The target is the F subunit of a vacuolar H+-transporting two-sector ATPase from Actinomycetes.

Target sequence: MGRVAVIGERDLVTGWSLAGALVCPAEDPEQVRRAWRDLGPEVTVVILTAAADRSLGSGRVGRPLTVVIPE

Starting nanobody, numbered sequentially along the chain: EVQLLESGGGEVQPGGSLRLSCAASGFTFSSLLMSWYRQAPGKQREWVSIILNNGTALYAESVKGRFTISRDNAKNTLYLQMSSLRAEDTAVYYCARSIPGRMSFNPEHIAYWGQGTLVTVKP

The two are predicted to dock like this:
Amino acid sequence: MGRVAVIGERDLVTGWSLAGALVCPAEDPEQVRRAWRDLGPEVTVVILTAAADRSLGSGRVGRPLTVVIPE
Amino acid sequence: EVQLLESGGGEVQPGGSLRLSCAASGFTFSSLLMSWYRQAPGKQREWVSIILNNGTALYAESVKGRFTISRDNAKNTLYLQMSSLRAEDTAVYYCARSIPGRMSFNPEHIAYWGQGTLVTVKP
């Protein structure tokens, strides 16, 4: 089945591993873009911290679906 | 003030079903991720399920396939549909509200809990 991934600052995202999400720590825009690029095709939903969302910009239509967590 | 009120608990036989509800008030329900936790006698409170803003649900492995979390934003109500219940599901179930900006499932990082509703699965 599809997996959920989480991208964002380490201290904000580490706990999501307990929910079975693929945790992708990323502390700056370059790390966020690399984590996004490296997502496997099994990932259907990506949870983003607000900073990670700002780093990625527009054009993320369709899959994976994104959810931004409020600051 | 923030209030969370769980209901729907009771005694059931193994294999049975229950639907838990959590009525929320005192905050904007749509702005928060909502979750269920449970605490069996003599054990620490543990995470059971969370529902995201877009309806995506995540589950603890022990309940996956048997429990379904849902929300009704019009009624400010969180639900947990439990089926195929087992003796090890016996616990007090708590509704919890996530703190904005904190993405932790550690119970110590939850600011608001309900009073809990007891589910007893008899042998």
């Amino acid at each position: 089945m599809g997996r959920v991934a989480v991208i964002g600052e380490r201290d904000l995202v580490t706990g999501w591993s307990l929910a079975g999400a693929l945790v992708c720590p990323a502390e700056d825009p370059e790390q966020v873009r690399r984590a996004w690029r490296d997502l496997g095709p099994e990932v259907t939903v990506v949870i983003l911290t607000a900073a990670a969302d700002r780093s990625l910009g527009s054009g993320r239509v369709g899959r994976p679906l994104t959810v931004v967590i409020p600051e | 003030e923030v209030q969370l009120l769980e209901s729907g608990g009771g005694e059931v036989q193994p294999g049975g079903s229950l639907r838990l509800s959590c009525a929320a008030s005192g905050f904007t329900f749509s702005s928060l991720l909502m979750s269920w936790y449970r605490q069996a006698p003599g054990k620490q409170r543990e995470w059971v399920s969370i529902i995201l803003n877009n309806g995506t649900a995540l589950y603890a492995e022990s309940v996956k396939g048997r429990f379904t979390i849902s929300r009704d934003n019009a009624k400010n109500t969180l639900y947990l549909q439990m089926s195929s219940l087992r003796a090890e599901d016996t616990a007090v179930y708590y509704c919890a509200r996530s703190i904005p900006g904190r993405m932790s499932f550690n119970p110590e990082h939850i600011a608001y809990w309900g009073q809990g509703t007891l589910v007893t699965v008899k042998p």

The structures, and whether each change helps or harms binding, come from computation and have not been checked by experiment.

## Mutant 1: Pro100→Tyr

We begin in the binder's CDR3, where Pro100 just grazes the target's Pro70 and Glu71. Replacing it with tyrosine is predicted to be neutral. The larger ring rests against both residues, but the added contact brings no evident advantage, so the starting design remains our baseline.

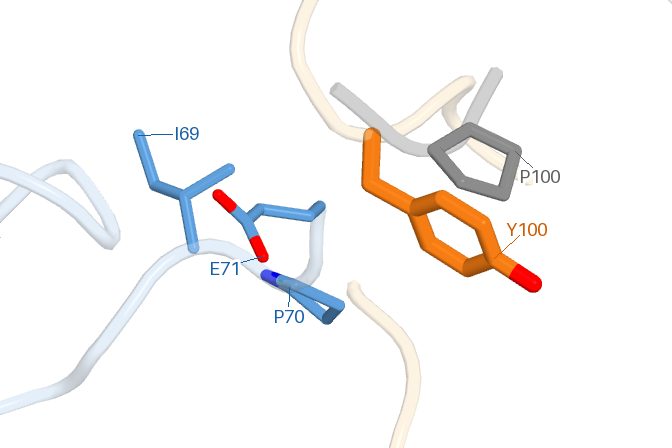
Pro100→Tyr beside target Ile69, Pro70 and Glu71, with the old side chain in gray, the new one in orange and the target's residues in blue. The close-ups each come from a single predicted structure, whose polar contacts are dashed; the text follows the consensus of the predictions, so the two can differ.

## Mutant 2: Leu58→Arg

In CDR2, Leu58 lies against the target's Val4, Trp16 and Ala19. Arginine here is predicted to be deleterious. The mutant has no reliable placement on the target, so we cannot read its contacts, but a charged group is probably a poor partner for this nonpolar patch.

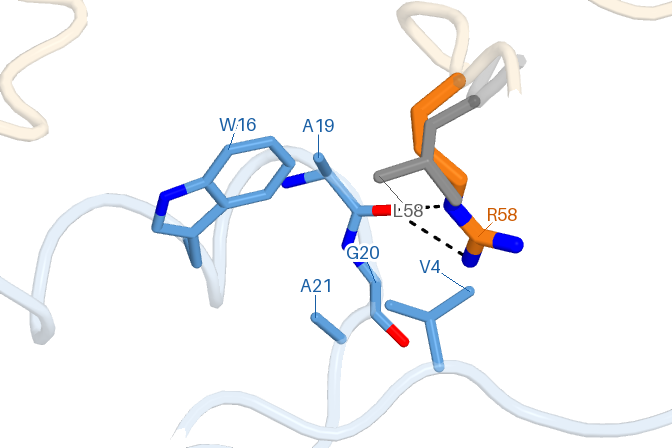
Leu58→Arg with target Val4, Trp16 and Ala19.

## Mutant 3: Asn53→Thr + Met103→Tyr

Now take two replacements together. Asn53 in CDR2 brushes target Val67 and Val68, while Met103 in CDR3 leans on target Trp16. The pair is predicted to be beneficial and becomes the baseline.

Thr53 keeps only a light touch on Val67, and Tyr103 settles against the target's Ile69 and Pro70. An aromatic face often sits well on a proline ring, which could explain the gain, although this comparison cannot separate the two replacements.

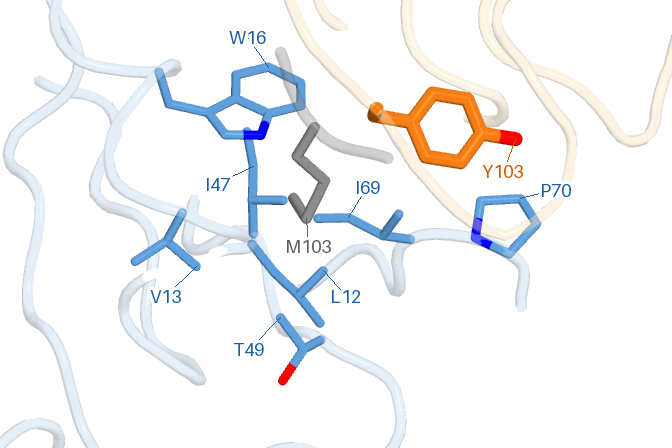
Met103→Tyr among target residues including Trp16, Ile69 and Pro70.

## Mutant 4: Leu58→Glu

Back at binder Leu58, we offer glutamate to the target's Val4, Trp16 and Ala19. The prediction is strongly deleterious, and no dependable complex emerges. Both charges have now fared poorly here, which suggests that the trouble is the cost of taking any charge out of water and setting it against this patch.

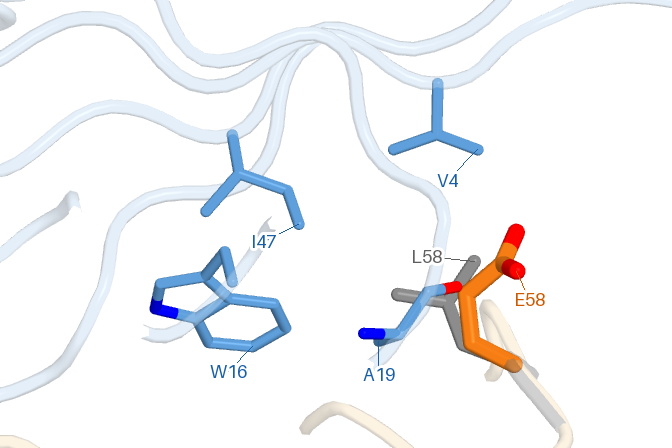
Leu58→Glu laid onto the baseline's pose, near target Val4, Trp16, Ala19 and Ile47.

## Mutant 5: Ser104→Gly

Ser104 in CDR3 makes no consistent contact with the target. Removing its side chain is predicted to be neutral, and we keep the serine. Gly104 skims target Gly15, while the binder's framework residue Trp47 loses its contact with target Leu18. These differences may be minor, or they may cancel.

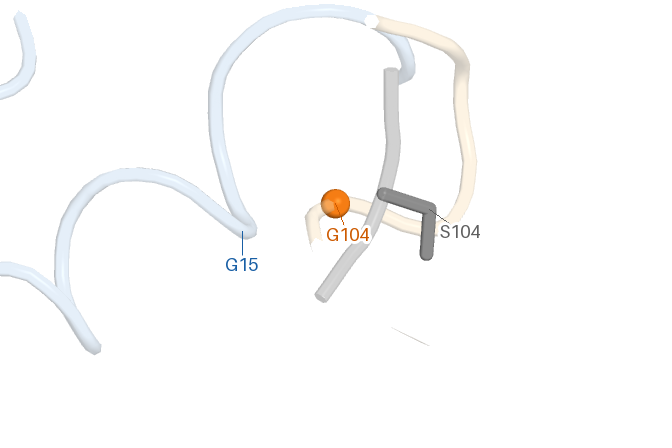
Ser104→Gly next to target Gly15.

## Mutant 6: Leu52→Tyr

Leu52 in CDR2 bridges Trp16, on a target helix, and Ile47 and Val67, on the target's strands. A tyrosine in its place is predicted to be highly deleterious. The binder can no longer be positioned with confidence. Plausibly the space among those three residues is too tight for a long, rigid ring tipped with a hydroxyl.

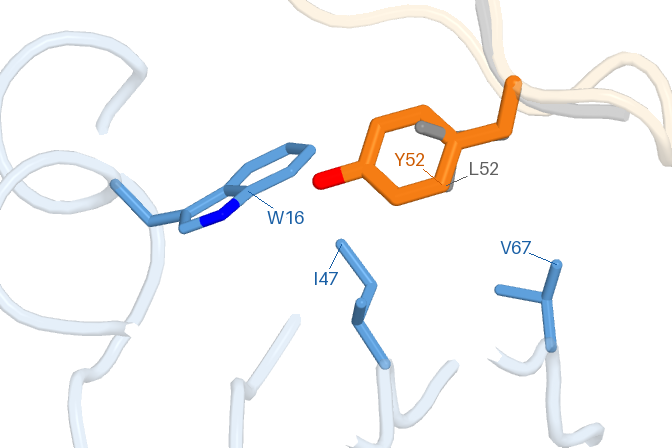
Leu52→Tyr superimposed on the baseline's pose, with target Trp16, Ile47 and Val67.

## Mutant 7: Ile50→Trp

Nearby in CDR2, Ile50 also presses against target Trp16. The computed effect of tryptophan here is strongly deleterious, and the binding arrangement becomes uncertain. Tryptophan is still largely hydrophobic, so the likely problem is bulk: its double ring may need room that the target's own tryptophan occupies.

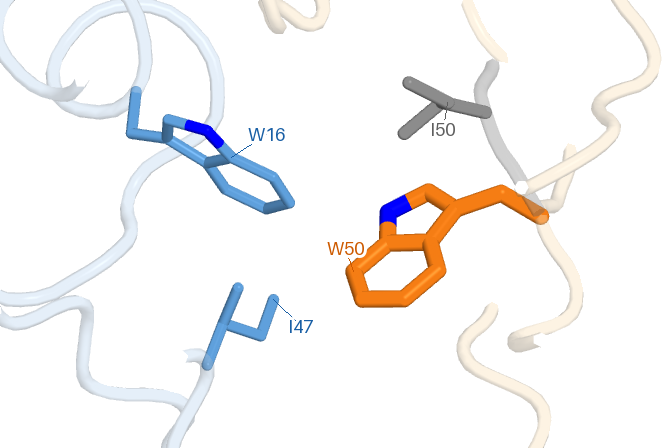
Ile50→Trp with target Trp16 and Ile47.

## Mutant 8: Phe105→Ser

In CDR3, Phe105 lies along the target helix, covering Gly15, Trp16, Leu18 and Ala19. Exchanging it for serine is predicted to be severely deleterious. There is no trustworthy structure to inspect, but we can reason from the baseline. Glycine leaves a shallow hollow on a helix that a flat ring can cover, and a small polar side chain would presumably leave it bare.

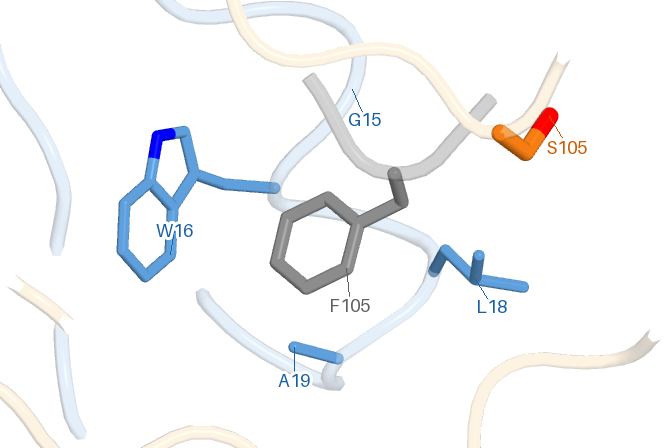
Phe105→Ser placed on the baseline's pose, beside target Gly15, Trp16, Leu18 and Ala19.

## Mutant 9: Tyr103→Leu

We return to the binder's Tyr103, which rests on target Ile69 and Pro70. Leucine is predicted to be deleterious, so tyrosine stays.

Leu103 contacts target Trp16 instead, as methionine did. Elsewhere, binder Leu33 lets go of target Pro70, and binder Trp47 of target Leu18. This single replacement shows a preference for tyrosine over leucine, perhaps because the ring better engages the target's Ile69–Pro70 loop.

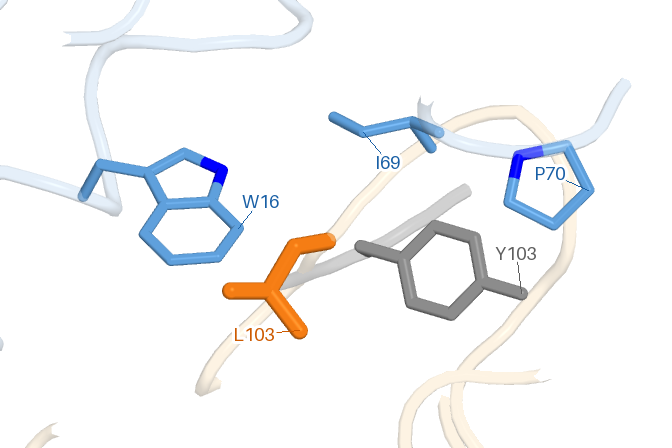
Tyr103→Leu with target Trp16, Ile69 and Pro70.

## Mutant 10: Ser31→Lys + Tyr103→Arg

Ser31 in CDR1 only just reaches target Pro70, while binder Tyr103 sits against that proline and Ile69. Putting positive charges at both positions is predicted to be deleterious.

Lys31 still grazes Pro70, but Arg103 finds no steady partner. The binder shifts, and its Leu33 and Trp47 again part from target Pro70 and Leu18, respectively. Losing the ring is a reasonable suspect, given the leucine mutant, though the lysine may contribute too.

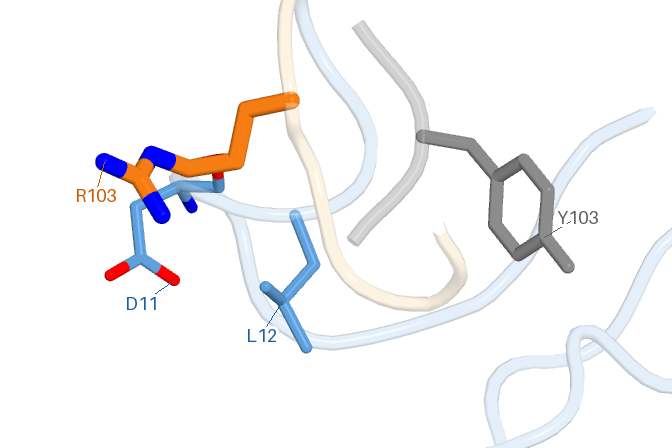
Tyr103→Arg near target Asp11 and Leu12, with the old binder laid onto the new pose.

## Mutant 11: Leu52→Gln

Next, glutamine replaces binder Leu52 amid the target's Trp16, Ile47 and Val67. This is predicted to be strongly deleterious, with no well-defined complex. Glutamine is fairly close to leucine in size, so polarity is the likelier fault, since its amide would find few hydrogen-bond partners here. Together with the tyrosine result, that points to a site suited to something both compact and nonpolar.

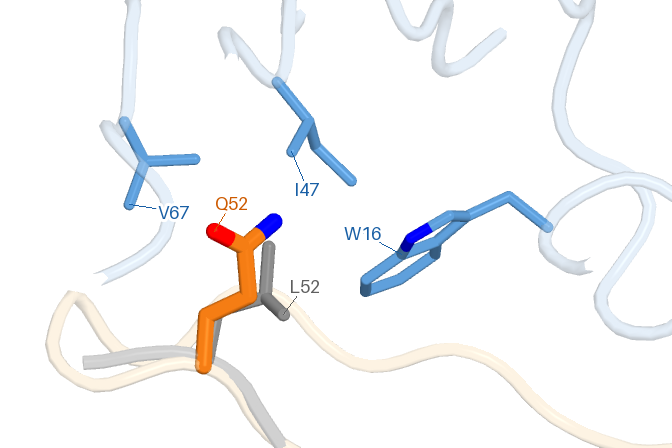
Leu52→Gln overlaid on the baseline's pose, among target Trp16, Ile47 and Val67.

## Mutant 12: Phe105→Trp

Suppose we give binder position 105 a different aromatic, where phenylalanine covers target Gly15, Trp16, Leu18 and Ala19. Tryptophan is predicted to be highly deleterious. Where this mutant would sit is unclear. Being aromatic is apparently not enough, and the wider ring may not fit between the helix and the rest of the binder.

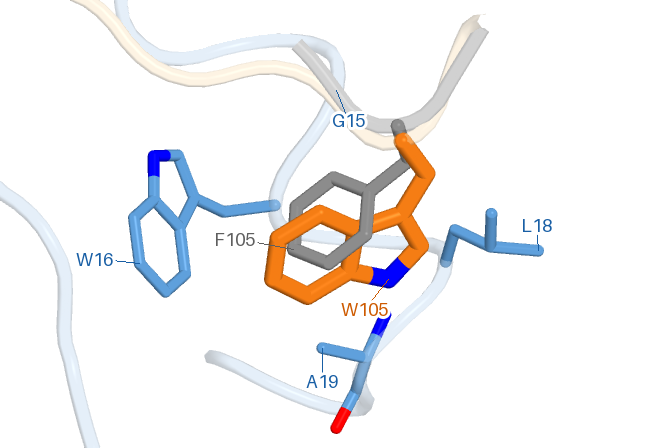
Phe105→Trp laid onto the baseline's pose, with target Gly15, Trp16, Leu18 and Ala19.

## Mutant 13: Phe105→Val

Staying with binder Phe105 and its four partners on the target helix, we try valine. The prediction is deleterious, though less so than for serine or tryptophan.

Val105 holds on to target Leu18 and Ala19 but misses Gly15 and Trp16. The binder moves, and its Trp47 comes away from Leu18. A small hydrophobic group seems to do part of the job, while phenylalanine has the size and shape for all of it.

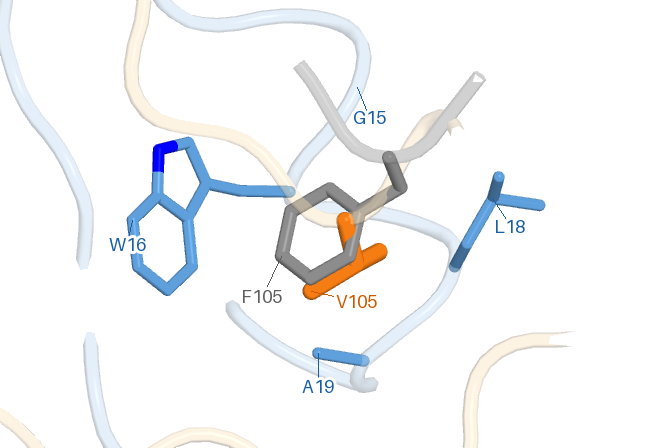
Phe105→Val beside target Gly15, Trp16, Leu18 and Ala19.

## Mutant 14: Leu33→Phe

Over in CDR1, Leu33 touches the target's Trp16 and Pro70. Phenylalanine here is predicted to be strongly beneficial, and it joins Thr53 and Tyr103 in the baseline.

Phe33 keeps both contacts and adds target Val67 and Ile69. The ring probably fills hydrophobic space that leucine left open, letting one side chain span the target's helix, strand and loop.

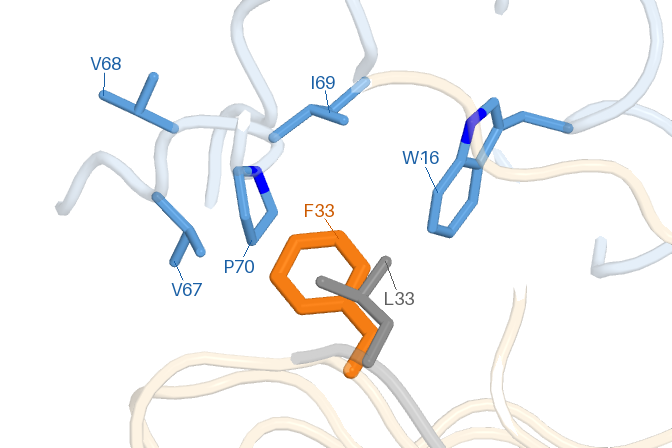
Leu33→Phe with target Trp16, Val67, Ile69 and Pro70.

## Mutant 15: Thr56→Val + Leu58→Val

Two CDR2 residues now become valine: Thr56, which sits on target Val45, and Leu58, which meets target Val4, Trp16 and Ala19. Together the replacements are predicted to be severely deleterious, and neither is kept.

Val56 still contacts Val45, but Val58 reaches only Ala19, and binder Tyr103 loses target Ile69 and Pro70. The shorter reach at 58 is the more obvious explanation, but neither valine is tested alone.

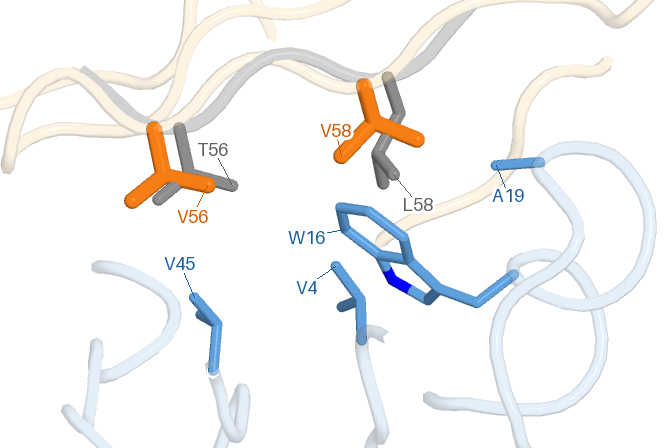
Thr56→Val + Leu58→Val with target Val4, Trp16, Ala19 and Val45.

## Mutant 16: Ser104→Gly

With Phe33 in the binder, we revisit Ser104, which still has no stable contact with the target. Glycine is now predicted to be beneficial and enters the baseline.

Gly104 itself merely brushes target Gly15, but binder Pro100 gains a contact with target Trp16. Meanwhile, binder Tyr103 leaves Trp16, which it touched in the preceding baseline, and target Pro70 loses both its contact with binder Leu32 and its backbone hydrogen bond with binder Gly101.

These contacts do not readily explain the gain. Glycine may let CDR3 adopt a shape that pays off only alongside Phe33, since the same replacement was neutral with leucine there.

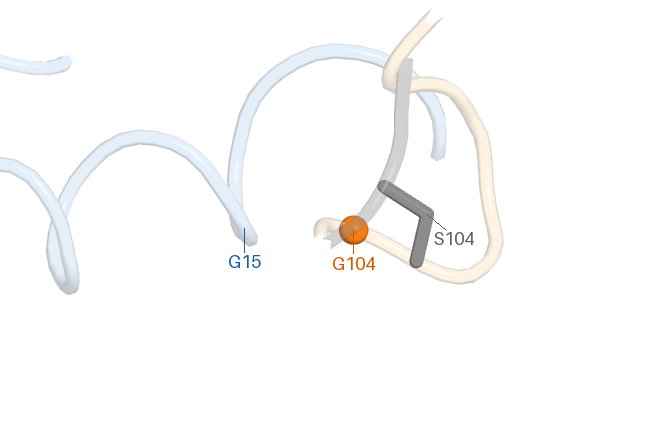
Ser104→Gly shown with target Gly15.

## Mutant 17: Pro100→Ser

In this baseline, the binder's Pro100 rests on target Trp16. A change to serine is predicted to be deleterious, so proline remains.

Ser100 has no lasting contact with the target, although binder Leu32 regains target Pro70. Tyrosine was tolerated here in the starting design, so the cost may come from losing a ring's packing surface more than from losing proline specifically, though the two backgrounds differ.

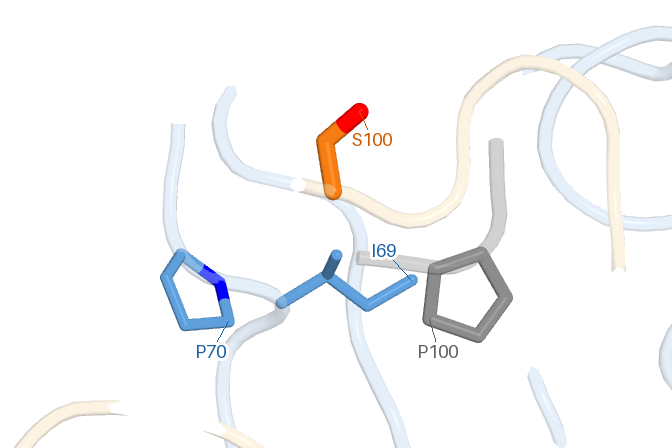
Pro100→Ser near target Ile69 and Pro70, with the old binder superimposed on the new pose.

## What the predictions favor

The best design is mutant 16, which carries Leu33→Phe + Asn53→Thr + Met103→Tyr + Ser104→Gly. It is predicted to bind far better than the start, and its interface is modelled with confidence.

Its sequence: EVQLLESGGGEVQPGGSLRLSCAASGFTFSSLFMSWYRQAPGKQREWVSIILTNGTALYAESVKGRFTISRDNAKNTLYLQMSSLRAEDTAVYYCARSIPGRYGFNPEHIAYWGQGTLVTVKP

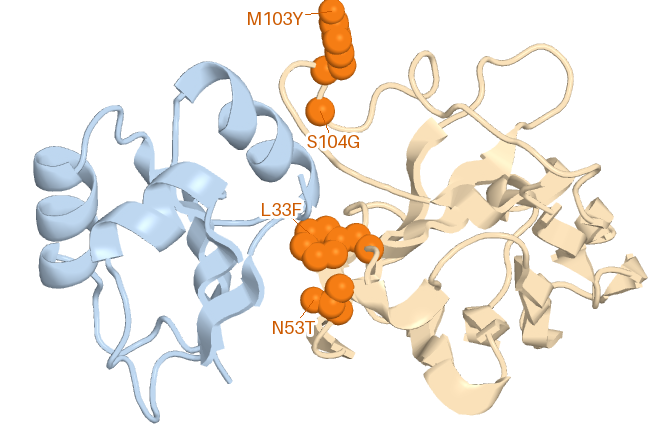
The whole final complex, with the target in pale blue, the binder in pale orange and the side chains that differ from the start as orange spheres.

The predictions favor a closely fitted hydrophobic surface around the target's Trp16. On the binder, that means phenylalanine at 33 to reach across to target Val67, Ile69 and Pro70, and phenylalanine at 105 to cover the helix from Gly15 to Ala19. In CDR2, it means medium-sized aliphatic side chains: Ile50, Leu52 and Leu58. Around this core, binder Trp47 meets target Leu18 and Ala19, binder Asn54 and Thr56 meet the target's strands, and binder Arg102 lies on target Asp11 and Leu12, though none of these four is tested alone.

In CDR3, the predictions also favor Pro100 and, once Phe33 is present, Gly104. Tyrosine is preferred to leucine at 103 in an earlier baseline, although it is not among the final design's firm contacts.

They disfavor charge at 58, polar side chains at 52 or 105, extra bulk at 50, 52 or 105, and a shorter side chain at 105 and probably 58. Among the core positions tried, only 33 is predicted to reward a larger residue.